The target was a DUF4180 domain-containing protein from Paenibacillus, possibly a single domain of the full protein. Its site combined a helical face, adjacent strands and nearby loops.

Target sequence: MNRTNISYNDVPVVVNLIGTDLKLIPSLLSALKHNKITLGAIHNPPLQIDLFSSEALLYSDEGDKFRIPIF

Starting design, a 91-residue helical minibinder: PSVIEVVENMLIHVLVAFIMMIKNGIDSDELFDFLIEASEKLADILDKLENGESDEKQINKLKKILKKLEKKKDDFPQLYENFKKMIKELQ

A model of the two together, with the target as the first chain:
């Protein structure tokens, strides 16, 4: 599992890679575009993203968890 | 940092920018498609670097992506500054 911390607009973001490849990010973005209304419930920092080979899990600082399938 | 590491970080930054558009209620297919296309180019660059292709050629492709992102600087100011900084670190 690889963990990457980045700052975006002074917001810390944690990205965990779990058995997956960053070359899958374009497919993830296409899946996110399909699901964008569901993600509107994600609240303020910190944002954590667990990236798997077939799904992504997004976590808000309030404990909300969102699952996005990756095709 | 290596060129591979820079491209990996760029992909993660594009992902976060995409999610932040959604969180902020920005609903623009043009901007979503711009980020998707940027991620496709970065993923291709990463694949070519992993297959042993020239760093110099791939850095030039990163500079072209930065120029396209500059035209979207008002939409993605933090992403633009982060890419600019990351490319500078390769010089």
């Amino acid at each position: 599992m690889n963990r990457t911390n980045i700052s975006y607009n002074d917001v810390p973001v944690v990205v965990n890679l779990i058995g997956t490849d960053l070359k899958l990010i374009p497919s993830l973005l296409s899946a996110l575009k399909h699901n964008k209304i569901t993600l509107g419930a994600i609240h303020n920092p910190p944002l954590q993203i667990d990236l798997f080979s077939s799904e992504a899990l997004l976590y808000s600082d309030e404990g909300d968890k969102f699952r996005i399938p990756i095709f | 940092p290596s060129v591979i590491e820079v491209v990996e970080n760029m992909l993660i930054h594009v992902l976060v920018a995409f999610i932040m558009m959604i969180k902020n209620g920005i609903d623009s297919d043009e901007l979503f498609d711009f980020l998707i296309e940027a991620s496709e180019k970065l993923a291709d660059i990463l694949d070519k670097l992993e297959n042993g292709e020239s760093d110099e050629k791939q850095i030039n492709k990163l500079k072209k992506i930065l120029k396209k992102l500059e035209k979207k600087k008002d939409d993605f100011p933090q992403l633009y500054e982060n890419f600019k900084k990351m490319i500078k670190e390769l010089q």

Binder helix 1 lay against the target's helical face (Leu22 to Leu39), strand residues including Ile6, Tyr8 and Ile49, and the loop around Ile42. Helix 2 formed salt bridges with target Lys23, Lys33 and Lys36. All structures and binding outcomes were computed, and none was measured. Each design was compared with the best so far, termed the incumbent. Mutations always refer to the binder.

The first design combined F18R and A43E. Phe18 had packed against target Leu29, Leu32 and Lys33, and Ala43 in helix 2 against target Lys23 and Pro26. With both in place, the binder was predicted to bind far worse. No reliable pose emerged, so new contacts could not be assigned. Burying charges on a largely nonpolar face was probably costly, although the two mutations were not separated.

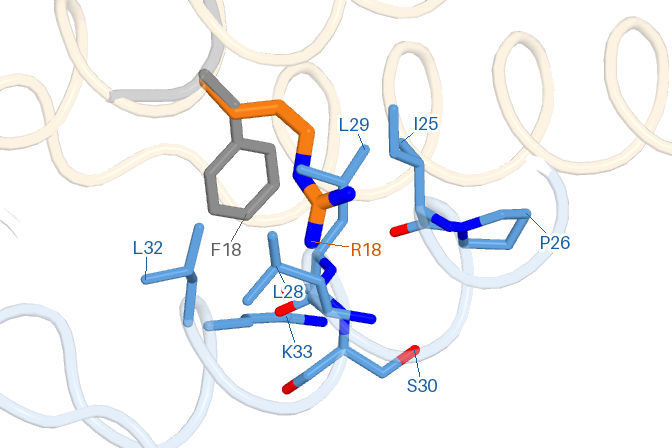
F18R, overlaid on the earlier design's pose, near target Leu29, Leu32 and Lys33 (old side chain gray, new side chain orange, target residues blue). Throughout, dashed lines are the polar contacts of just the one model drawn; only those that persist from model to model count as bonds in the text.

K23R altered a helix 1 lysine that had rested on target loop residues Ile42 and His43. Applied to the incumbent, it was roughly neutral for predicted binding and was not retained. The arginine packed on target Pro45 and hydrogen-bonded to its backbone, apparently exchanging one loop contact for another of similar value.

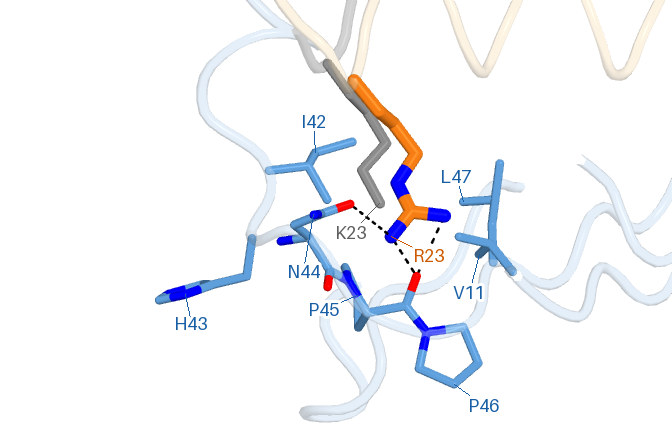
K23R beside the target loop from Ile42 to Leu47.

The next design carried I19V, N24D and K57V. Ile19 had touched target Leu32, Leu47 and Leu58, whereas Asn24 (helix 1) and Lys57 (helix 3) had no persistent target contacts. The predicted effect on binding was favorable, and this design became the incumbent. Of those three leucines, Val19 kept only Leu58, while binder Leu15 gained target Leu51 and binder Lys23 gained target Asn44. Asp24 and Val57 made no lasting contacts. The smaller valine may have let the helix settle differently, but no single mutation could be credited.

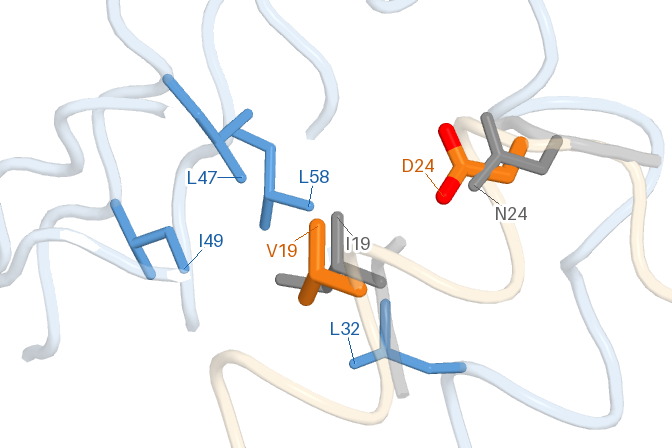
I19V and N24D, with target Leu32, Leu47, Ile49 and Leu58.

L11M, I22R and E40S were introduced together. Leu11 had contacted target Leu22 and Ile25, Ile22 had contacted target Lys36 and Leu39, and Glu40 had lain against target Pro26. For this variant, predicted affinity stayed about level, and the incumbent stood. Met11 touched only Ile25, Ser40 kept Pro26, and Arg22 hydrogen-bonded to the backbone of target Leu32, Asn35 and Ile37. These polar bonds may have offset the lost packing.

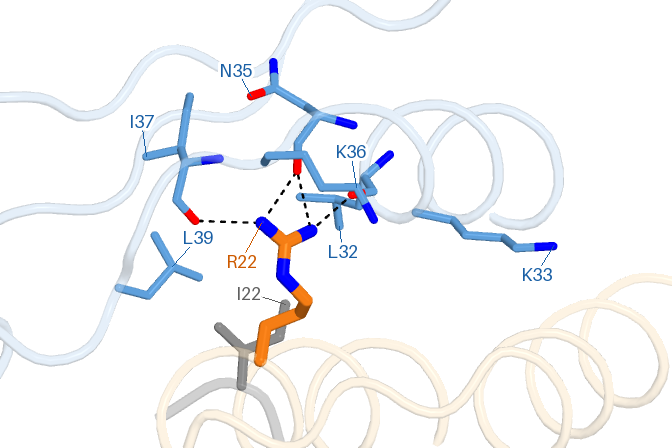
I22R beside target Leu32, Asn35, Lys36, Ile37 and Leu39.

A17M lengthened a helix 1 alanine that had sat against target Tyr8. With this mutation, predicted affinity fell, and it was dropped. Met17 still touched Tyr8 and binder Gln78 gained a hydrogen bond to the backbone of target Asn9, but binder Met20 lost target Val11. The longer side chain possibly held the helix away from the strands.

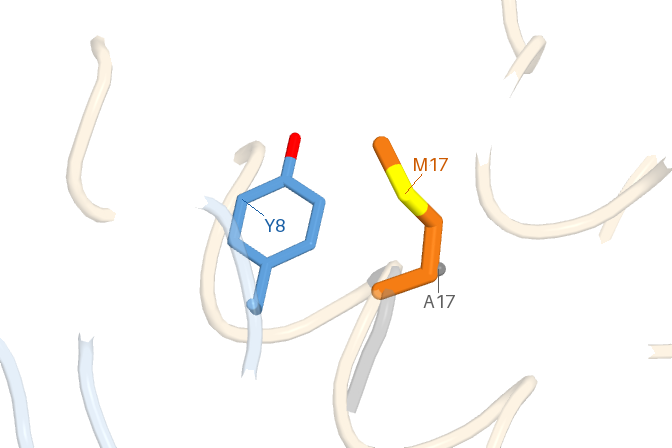
A17M against target Tyr8.

N9M and F83L changed residues in helices 1 and 4, neither of which had touched the target consistently. So mutated, the binder was expected to bind more strongly, and it became the incumbent. Met9 packed on target Thr4. Leu83 made no persistent target contact, although nearby Leu79 gained target Tyr8. Methionine plausibly extended the nonpolar interface, but repacking of helix 4 may also have contributed.

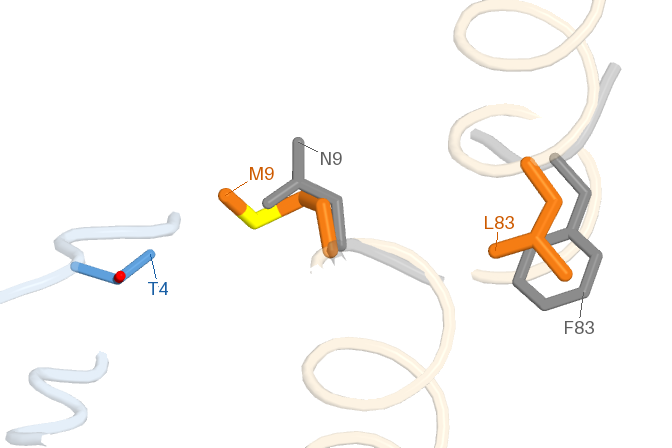
N9M and F83L, with target Thr4.

E8D shortened a helix 1 glutamate that had leaned on target Leu22. With it in place, modelled binding was about the same, and the incumbent was kept. Asp8 preserved both the charge and the contact, suggesting that the extra methylene mattered little.

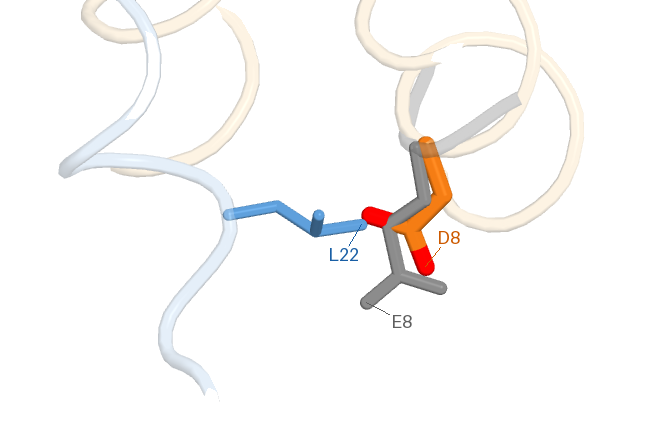
E8D next to target Leu22.

L11F placed an aromatic ring where leucine had met target Leu22 and Ile25. Applied to the incumbent, it left predicted binding essentially unchanged and was not adopted. Phe11 kept both partners and added target Lys23 and Pro26, but binder Val19 lost target Leu47 and binder Ile22 lost target Lys36. Local gains may have been cancelled farther along the helix.

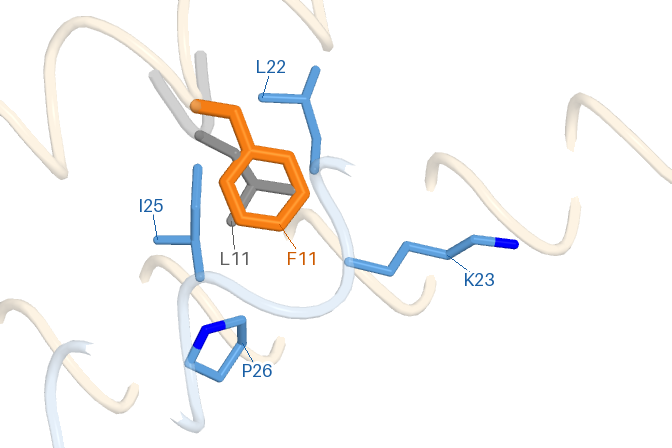
L11F among target Leu22, Lys23, Ile25 and Pro26.

L11V shortened the same leucine, which had spanned target Leu22 and Ile25. Its computed effect on binding was negligible, so leucine remained. Val11 touched only Ile25, which binder Leu15 now also reached. The position thus appeared to tolerate nonpolar side chains of varied size.

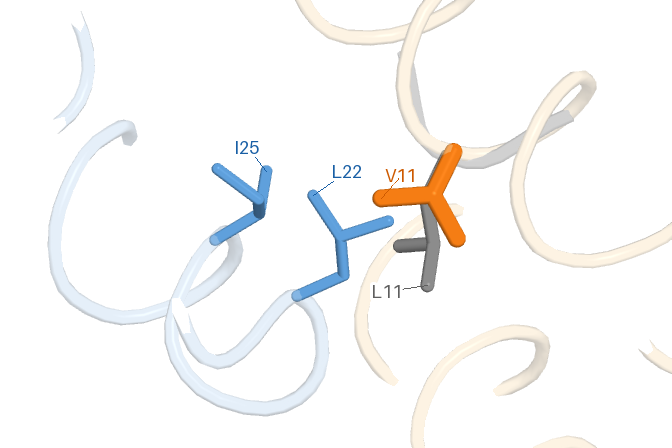
L11V with target Leu22 and Ile25.

M20F replaced a helix 1 methionine that had packed against target Tyr8 and Val11. For this variant, predicted affinity rose, and it became the incumbent. Phe20 kept both contacts and added target Val13, Pro45 and Pro46. Binder Ile12 gained target Thr4, and Val19 traded target Leu47 and Ile49 for Pro46. The broad, rigid ring probably filled the space between strands and loop better than the flexible methionine had.

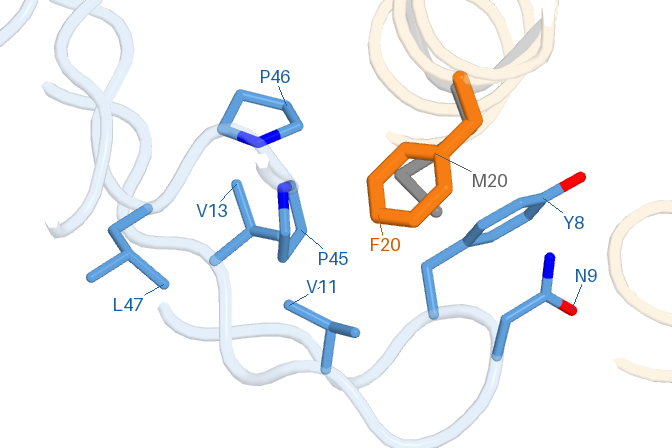
M20F among target Tyr8, Val11, Val13, Pro45 and Pro46.

F20P then replaced that ring, which had bridged target Tyr8, Val11 and Val13 to Pro45 and Pro46. With proline, predicted affinity fell, and Phe20 was kept. Pro20 reached only target Tyr8 and Asn9, and a new hydrogen bond from binder His13 to Tyr8 evidently did not compensate. Proline likely left the space underfilled and, lacking a backbone NH, may have distorted helix 1.

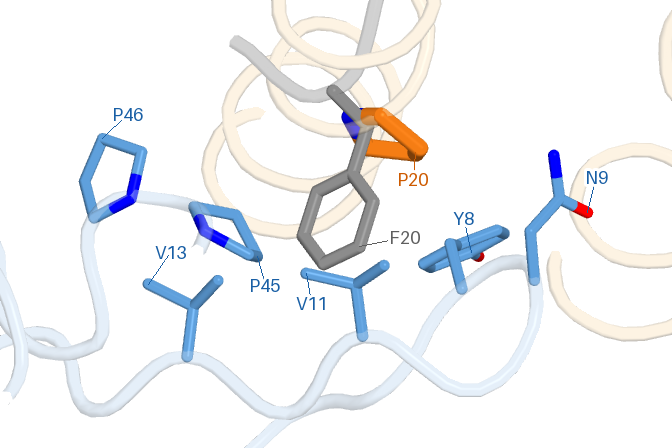
F20P with target Tyr8, Asn9, Val11, Val13, Pro45 and Pro46.

Another design combined A17I, D47I and L79S. Ala17 had packed on target Tyr8, Asp47 in helix 2 had formed a salt bridge with target Lys23, and Leu79 had only grazed Tyr8. The mutated binder was expected to bind less strongly and was set aside. Ile47 still touched the lysine but could not pair with its charge. Ile17 and, marginally, Ser79 contacted Tyr8, while binder Gln78 lost it. The missing salt bridge or crowding at position 17, as suspected for A17M, could each have been responsible.

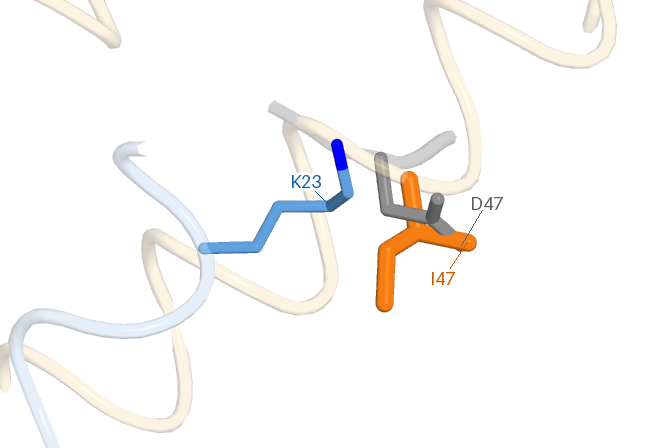
D47I beside target Lys23.

I12V, L15Y and L79Y were made together. Ile12 had contacted target Thr4, Ile6, Val15 and Leu22, Leu15 had contacted target Ile25, Leu28 and Ile49, and Leu79 had brushed target Tyr8. With all three in place, the binder was predicted to bind far worse, and the incumbent stood. Val12 retained only Val15, Tyr15 exchanged Ile25 for Leu32, and Tyr79 remained marginal. Binder Val19 and Phe20 also lost contacts. Shrinking one central side chain while forcing a bulky, hydroxyl-bearing ring in at another probably unseated the helix, although their shares were unresolved.

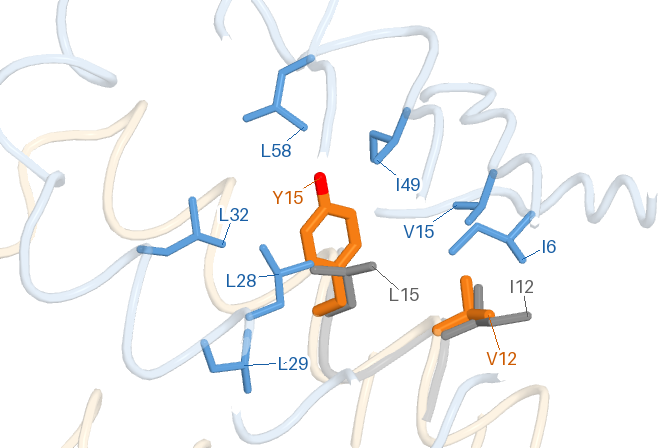
L15Y and I12V, with target Ile6, Val15, Leu28, Leu32 and Ile49.

F20P was next paired with K23A. Phe20 had lain between the target's strands and loop, and binder Lys23 along target Ile42, Asn44 and Pro45. Applied to the incumbent, the pair strongly disfavored predicted binding and was discarded. Pro20 touched target Tyr8 and Pro45, while Ala23 scarcely reached the loop. The loss exceeded that for F20P alone, perhaps because both residues that gripped the loop had been shortened.

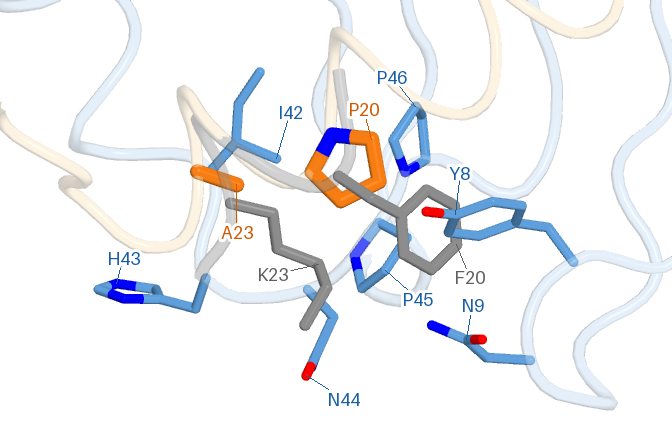
F20P and K23A, with target Tyr8, Asn9 and Ile42 to Pro46.

F20P was also combined with K48R. Phe20 had packed on target Tyr8, Val11, Val13, Pro45 and Pro46, whereas Lys48 in helix 2 had no stable target partner. The predicted effect on binding was unfavorable, and neither mutation was kept. Arg48 likewise found no partner, and the contacts shifted as with F20P alone, pointing to proline as the likely cause.

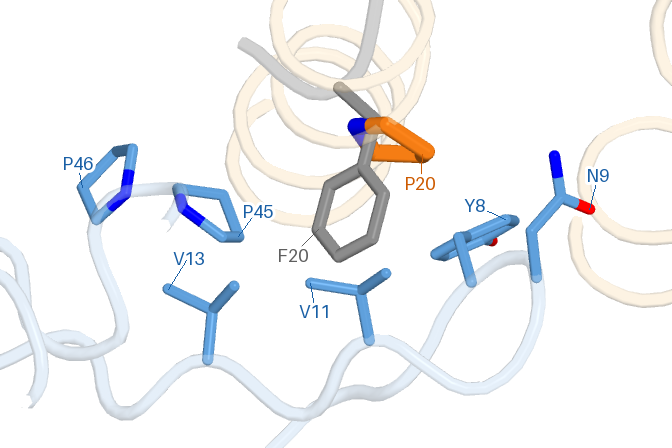
F20P near target Tyr8, Asn9, Val11, Pro45 and Pro46.

A further design carried V19I, D27F and L46I. Val19 had touched target Pro46 and Leu58, the loop residue Asp27 had paired with target Lys36, and Leu46 had packed on target Lys23. For this variant, predicted affinity stayed roughly level, leaving the incumbent in place. Ile19 added target Ile49, Ile46 kept its contact, and Phe27 gave up the salt bridge and merely skimmed target Gly40. The bridge may have been dispensable because binder Asp29 also paired with Lys36, or the added packing may have offset its loss.

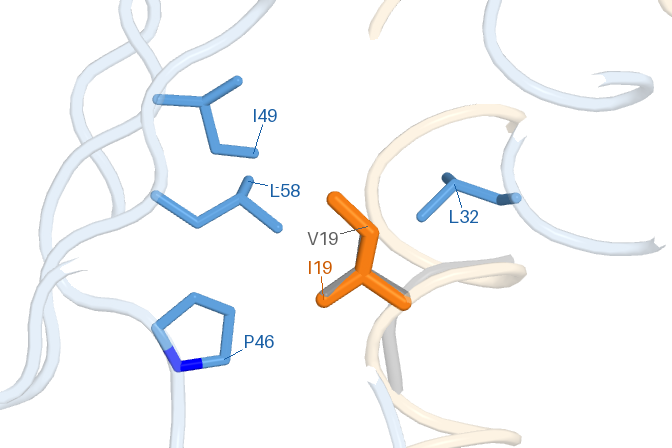
V19I with target Leu32, Pro46, Ile49 and Leu58.

K68E and N82D made the binder more acidic. Lys68 in helix 3 had no regular target contact, and Asn82 in helix 4 had lightly touched target Ser7 and Tyr8. With these mutations, predicted affinity stayed about where it was, and they were not retained. Glu68 made no lasting contact and Asp82 only grazed Tyr8, consistent with both being peripheral.

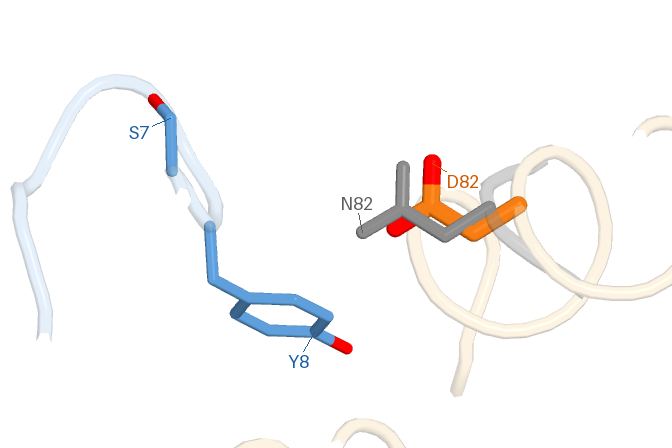
N82D near target Ser7 and Tyr8.

K23A alone truncated the binder lysine that had run along target Ile42, Asn44 and Pro45. So mutated, the binder was expected to bind about as strongly, and the incumbent was unchanged. Ala23 retained Pro45, while binder Phe20 lost target Pro46. The lysine's length and charge therefore seemed to matter little while Phe20 was present.

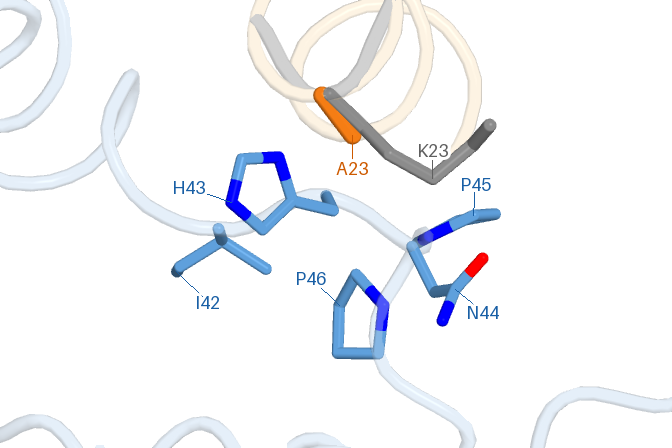
K23A beside target Ile42 to Pro46.

M9Q was combined with K23R. Met9 had packed on target Thr4, and binder Lys23 on target Ile42, Asn44 and Pro45. With both in place, the binder was predicted to bind worse, and they were dropped. Gln9 hardly reached Thr4, Arg23 kept Ile42 and Asn44, and binder Asp47 lost its salt bridge to target Lys23. Because K23R had been neutral earlier, the polar glutamine was the likelier cause, although that comparison involved a different background.

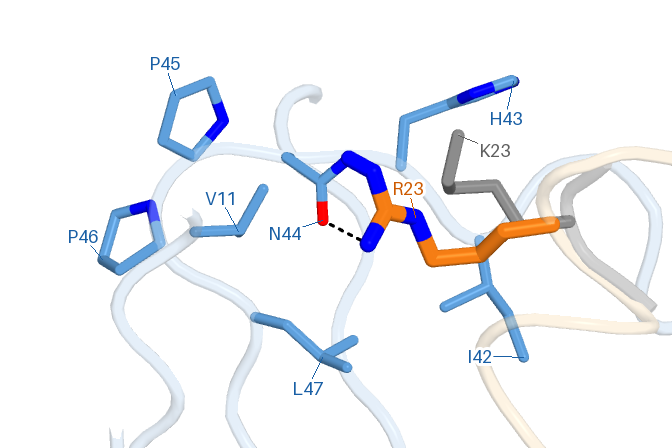
K23R with target Val11 and Ile42 to Leu47.

The best design overall was the incumbent established by M20F, which also carried N9M, I19V, N24D, K57V and F83L. It had a confidently modelled interface and was predicted to bind far better than the starting design.

Final sequence: PSVIEVVEMMLIHVLVAFVFMIKDGIDSDELFDFLIEASEKLADILDKLENGESDEVQINKLKKILKKLEKKKDDFPQLYENLKKMIKELQ

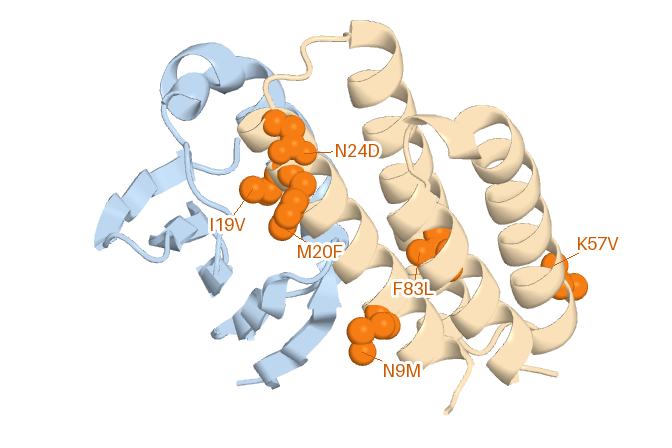
The final complex, with the target in pale blue, the binder in pale orange and side chains that differ from the start as orange spheres.

Overall, the predictions favored a continuous nonpolar face on binder helix 1. The clearest preference was for phenylalanine at position 20, between target Tyr8, Val11, Val13 and the Pro45–Pro46 loop. A small residue suited position 17, against target Tyr8. Evidence from combined mutations supported keeping Ile12, Leu15 and Phe18 on the target's hydrophobic surface, methionine at position 9 over target Thr4, and alanine at position 43. Val16 also lay in this interface but was never varied.

Acidic residues on helix 2 complemented target Lys23, Lys33 and Lys36, although none was tested alone. Binder position 8 accepted either acid, position 11 several nonpolar residues, position 19 valine or isoleucine, and position 23 lysine, alanine or, in the starting design, arginine. The predictions disfavored proline at position 20 and added bulk at position 17, along with designs that put charges at positions 18 and 43 or reshaped the aliphatic pair at positions 12 and 15.